# Side chain by side chain: a nanobody against a DUF1292 protein

The target was a DUF1292 domain-containing protein from Bacillales: MTEFQLGDAQPTTLLRDIYGAEVILTDEQEESVVYTLLAEFALASNNYAVLQSEELKKEDDVLIFRVLIEDGKMELETIEDDDEWDNMFDIYDEMAFAATETDNEA

The starting nanobody, numbered sequentially along its chain, was: EVQLVESGGGVVQPGGSLRLSCAASGFPVNNFFMAWYRQAAGIERELIASIISASVIYYVDSVKGRFTISRDNSENTMYLQMNSLRAEDTGLYYCARRSLRSGGYDYWGQGTLVTVSS

All structures and outcomes described here were computed, and none has been confirmed at the bench.

## The faces of CDR1 and CDR2

The first mutant combined S53T and V56Y in the nanobody's CDR2, and predicted affinity fell steeply. S53 had rested against target L25, and V56 against target F65 and L76. The mutant could not be placed reliably on the target. Added bulk may have crowded this hydrophobic surface, though neither substitution could be blamed alone. The starting design remained the incumbent, the best so far.

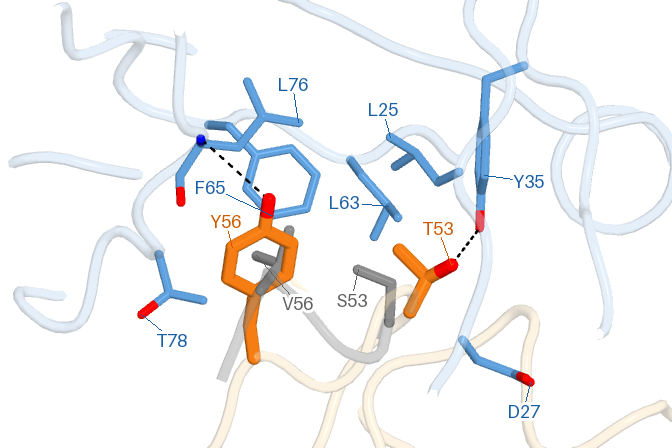
Nanobody S53T and V56Y near target L25, F65 and L76, with old side chains in gray, new ones in orange and target residues in blue. Each close-up shows one of several predicted models, with close polar atoms joined by dashes; some don't hold up in repeat predictions, and the text doesn't count them.

F32Y in CDR1 together with S50R in CDR2 greatly reduced predicted binding. F32 had lain against target E55, L56 and E59, while S50 only grazed target T78. A long arginine might not fit where serine sat, but without a dependable model of the complex that remained a guess.

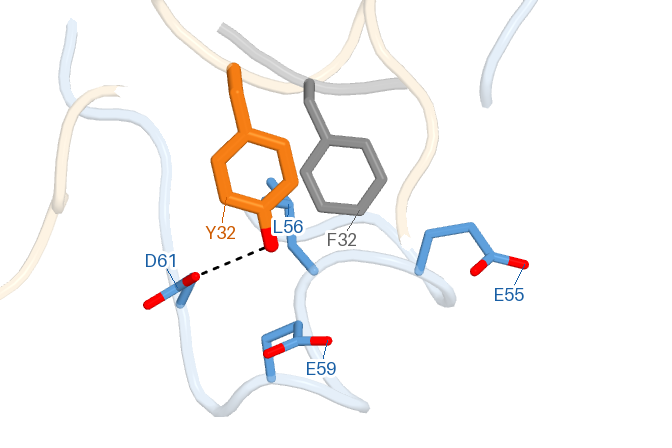
The F32Y substitution beside target E55, L56, E59 and D61.

F32V alone lowered predicted affinity. Where the phenyl ring had spanned target E55, L56 and E59, valine kept just a glancing contact with L56. An aromatic ring can cover both a leucine and the carbon stems of glutamates, and valine was probably too short to do so.

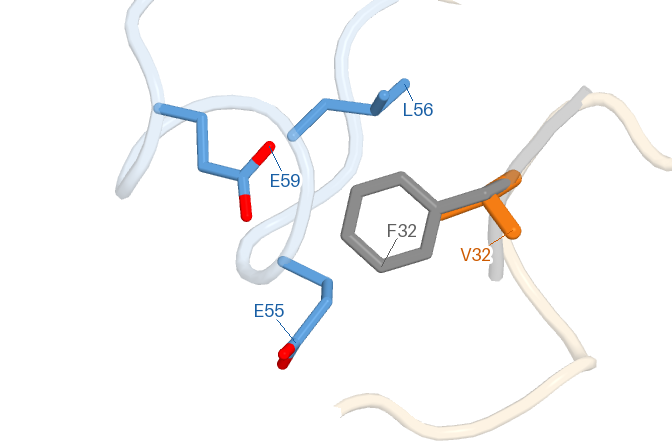
F32V with target E55, L56 and E59.

Pairing F32Y with V56L was predicted to be damaging. Tyrosine kept the ring's packing and added hydrogen bonds to target E59 and the E55 backbone, while leucine retained target F65 and L76 and reached E77. Elsewhere, however, nanobody F33 lost its packing with target W85, as did nanobody Y58 with target T78. Those losses may have outweighed the new bonds.

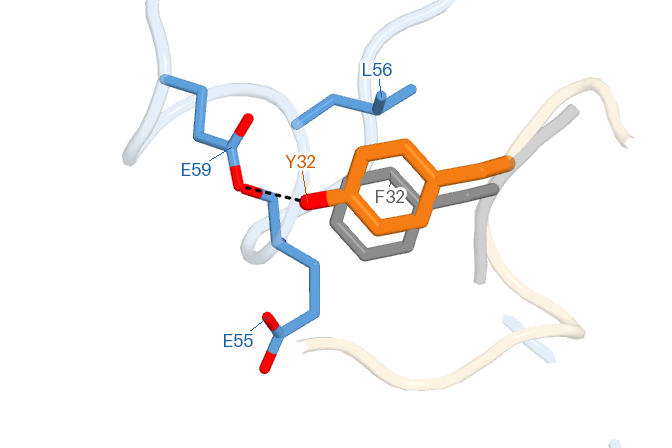
F32Y against target E55, L56 and E59.

## The hydrophobic patch and CDR3

With I52F in CDR2 and S99D in CDR3, predicted affinity was far lower. I52 had nestled against target L63 and F65, and S99 had hydrogen-bonded to target D61. No convincing complex emerged. Aspartate would put a negative charge beside D61, and phenylalanine might overfill the hydrophobic patch, so either could have been responsible.

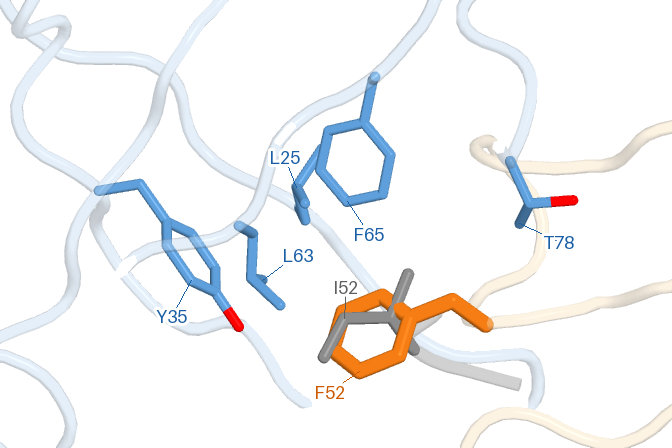
I52F among target L25, Y35, L63, F65 and T78.

S50H in CDR2 and R101W in CDR3 sharply reduced predicted binding. S50 had little contact to lose, but R101 had lain along target D60, D61 and F89, hydrogen-bonding to the aspartates through backbone atoms on one side or the other. The mutant's placement was uncertain. Replacing a flexible cation with a bulky neutral ring plausibly suited this acidic loop poorly.

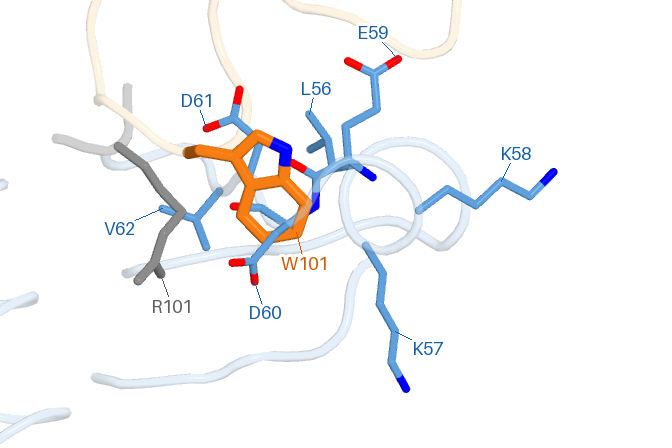
R101W, laid onto the earlier design's pose, near target E59, D60, D61 and V62.

N31L in CDR1 came with I52L in CDR2, and predicted affinity rose. Position 31 kept its contact with target E55 but let go of V33. Leucine 52 held on to target L63 and F65 and extended to L25 and Y35, while nanobody F33 gained target F65. Leucine branches farther from the backbone than isoleucine, which may have let it fill the patch better, although its effect was not isolated. Both substitutions passed into the new incumbent.

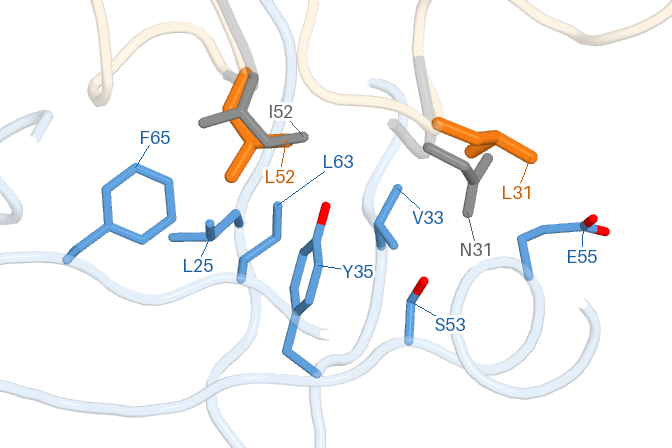
N31L and I52L with target L25, V33, Y35, E55, L63 and F65.

The combination of F32E in CDR1 and R97A in CDR3 was predicted to be severely damaging. Both original residues had met target E59, F32 by packing and R97 through a salt bridge. No reliable binding arrangement was found. The pair removed a ring and a positive charge while adding an acid near target E55 and E59, probably turning attraction into repulsion.

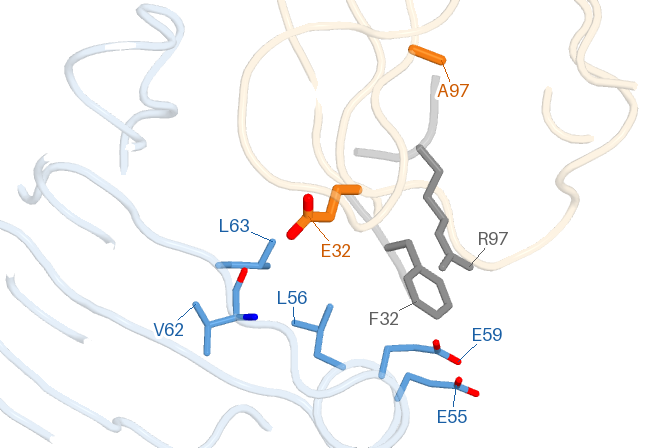
F32E and R97A near target E55, L56 and E59.

L100G in CDR3 improved predicted binding. Leucine had packed against target L63 and W85, with a backbone hydrogen bond to W85. Glycine used its backbone to bond with target D61 and the main chain of V62, and nanobody F33 picked up the contact with target L63. Losing the side chain may have let the loop settle closer to the target. This mutant became the incumbent.

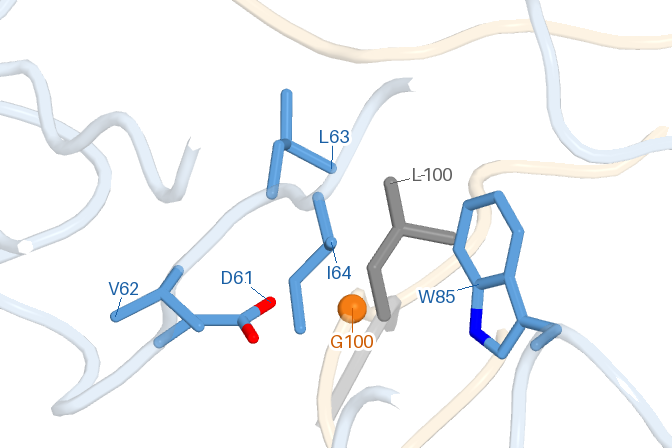
L100G beside target D61, V62, L63, I64 and W85.

## CDR1, CDR2 and the polar rim

When F32K and F33W were introduced together in CDR1, predicted affinity fell a long way. Lysine formed a salt bridge with target E59 and still touched L56, but gave up E55. Tryptophan met the same target residues as F33 had (L63, F65, T78 and W85), while nanobody S53 slipped off target L25. The result fitted a preference for phenylalanine at 32, though extra bulk at 33 could also have mattered.

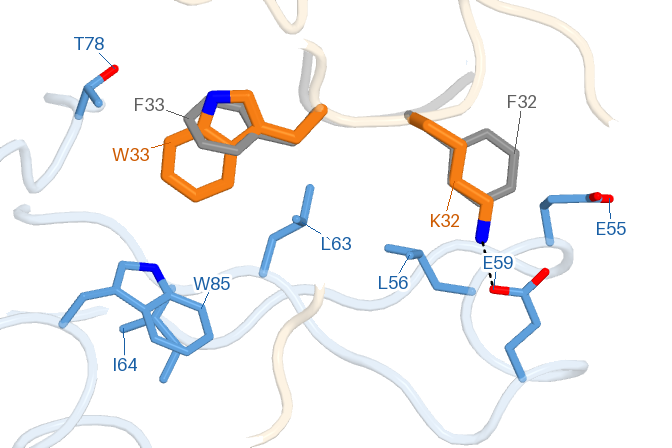
F32K and F33W with target E55, L56, E59, L63, T78 and W85.

Predicted binding was reduced by S50Q in CDR2. In the incumbent, serine now hydrogen-bonded to target T78, and glutamine did the same. Farther away, nanobody P28 gained packing with target E55, and nanobody R101 lost packing with target D61. These shifts did not clearly explain the decline.

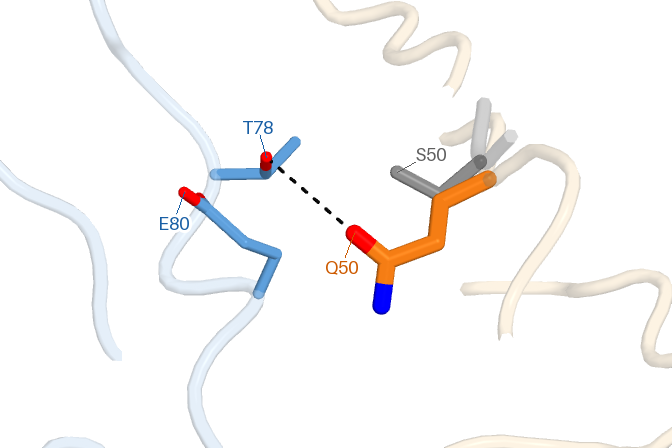
S50Q next to target T78 and E80.

N30S in CDR1 gave lower predicted affinity. The incumbent's asparagine hydrogen-bonded to target D27 and E31, whereas serine merely brushed D27 and V33. Although serine is also polar, it apparently lacked the reach to bridge those acidic residues.

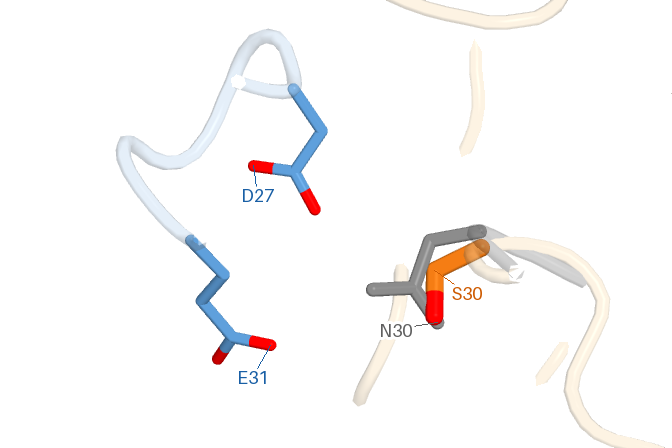
N30S facing target D27 and E31.

A mutant carrying N30H and S53N had much lower predicted affinity. Histidine kept the hydrogen bond to target E31 but not the one to D27. In CDR2, asparagine 53 spread from target L25 onto T26 and D27, and its neighbor A54 lost a main-chain hydrogen bond with target T26. The larger residue may have pushed the backbones apart, compounding the loss at position 30.

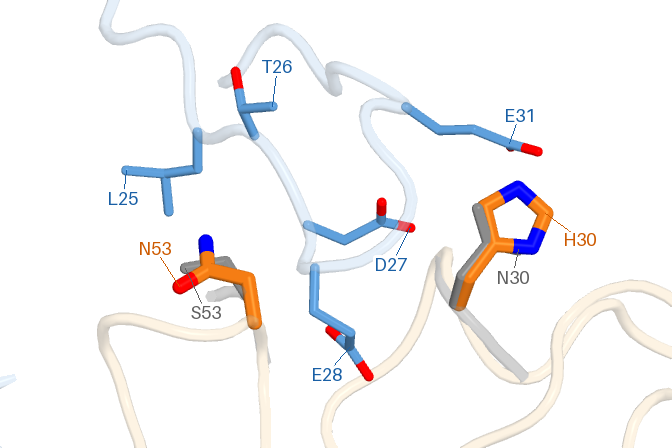
N30H and S53N along target L25, T26, D27, E28 and E31.

Y58L in CDR2 plus G100Y in CDR3 reduced predicted binding. Leucine preserved the packing against target T78 and E80. Tyrosine 100 lay against target V62, L63, I64 and W85 and hydrogen-bonded to the I64 backbone, but glycine's main-chain bond to V62 disappeared. That close backbone approach may have been worth more than side-chain packing, although Y58L could have carried its own cost.

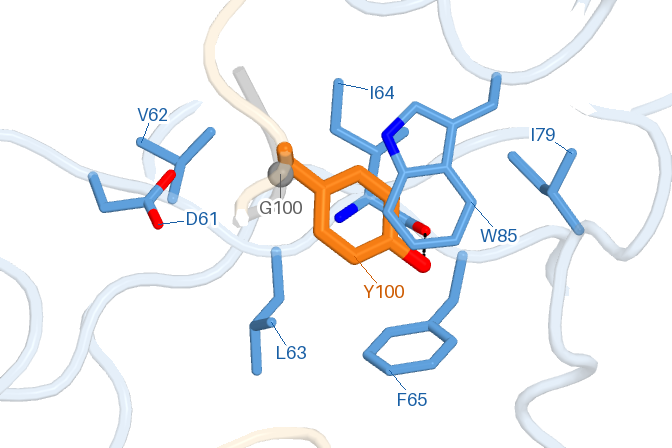
G100Y among target D61, V62, L63, I64 and W85.

On its own, Y58K was predicted to be damaging. Lysine stayed against target T78 and made a salt bridge with E77, but abandoned the packing with E80. Even on this acidic surface, a broad ring seemed more useful than a complementary charge, perhaps because exposed salt bridges compete with water.

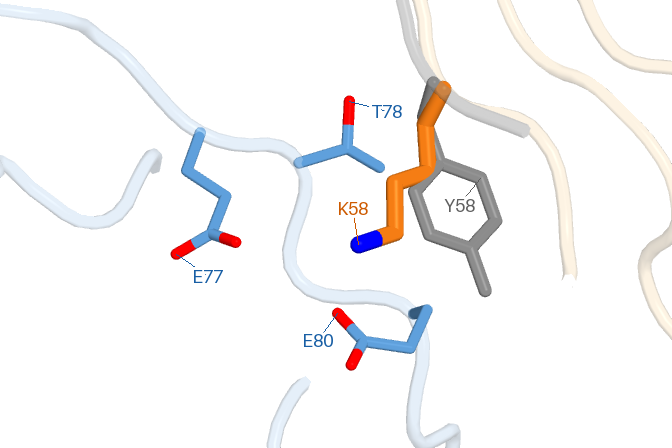
Y58K beside target E77, T78 and E80.

## The edge of CDR1 and the tip of CDR3

P28T in CDR1 and S102G in CDR3 were together predicted to be advantageous. Neither proline nor threonine at 28 made a lasting contact with the target. S102 had touched target D86 and F89 and hydrogen-bonded to D90, whereas glycine only skimmed W85. The contacts therefore did not account for the gain, which might have reflected freer loops. Both substitutions joined the incumbent.

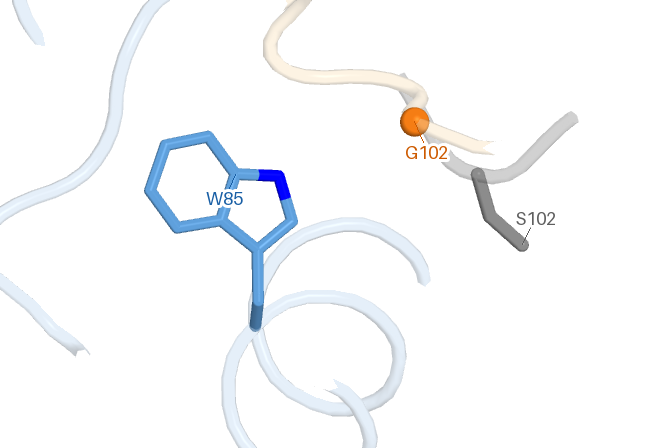
S102G near target W85, with the old binder laid onto the new pose.

With S99K in CDR3, predicted affinity fell sharply. Serine had hydrogen-bonded to target D61 and, through its backbone, to W85, but lysine hardly engaged either. Nanobody G100 also lost its main-chain bond to target V62. New interactions elsewhere, including a salt bridge from nanobody R101 to target D93, did not compensate. The long side chain probably disturbed the loop's close fit.

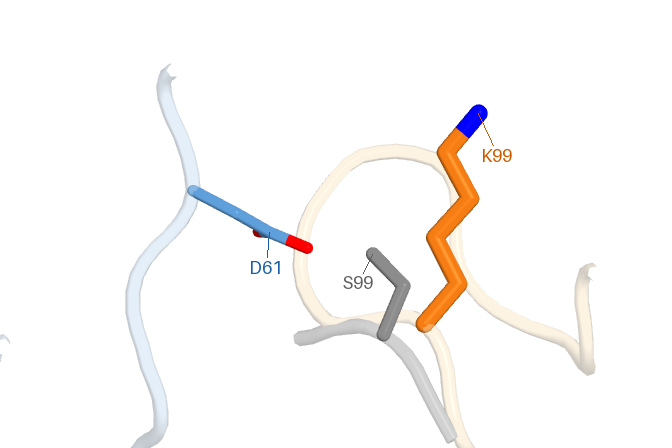
S99K beside target D61.

## The whole interface

The best design carried P28T, N31L, I52L, L100G and S102G, and its predicted affinity was far higher than that of the start, with a confidently modelled interface.

Its sequence was: EVQLVESGGGVVQPGGSLRLSCAASGFTVNLFFMAWYRQAAGIERELIASILSASVIYYVDSVKGRFTISRDNSENTMYLQMNSLRAEDTGLYYCARRSGRGGGYDYWGQGTLVTVSS

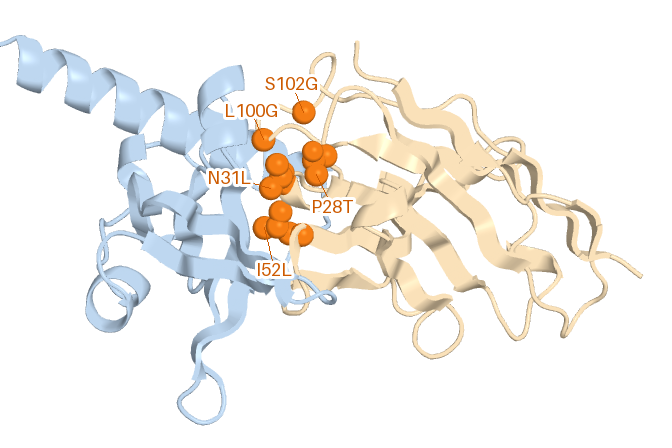
The final complex, with the target in pale blue, the nanobody in pale orange and side chains that differ from the start as orange spheres.

The predictions favored a closely fitted hydrophobic center, with nanobody F33, L52 and V56 covering target L25, Y35, L63, F65, L76 and W85. Every mutant that enlarged one of these nanobody residues fared worse, though each also carried another substitution. Beside this center, phenylalanine was preferred at 32, against target E55, L56 and E59, and tyrosine at 58, against target T78 and E80.

Around the rim, the models favored well-placed polar groups: nanobody N30 for target D27 and E31, and a small S53 beside the backbone bond between nanobody A54 and target T26. Nanobody arginines 71, 97, 98 and 101 paired with target E28, E59, D82 and D60, respectively, although none was varied alone. Between the CDR3 arginines, small residues did best, with S99 bonding to target D61 and G100 meeting the backbone of target V62. Glycine at 102 was favored in company with T28.

The predictions argued against adding acids near the target's carboxylates, putting large side chains at 99 or 100, and trading a well-seated ring or short hydrogen-bonding residue for lysine simply because the target is acidic.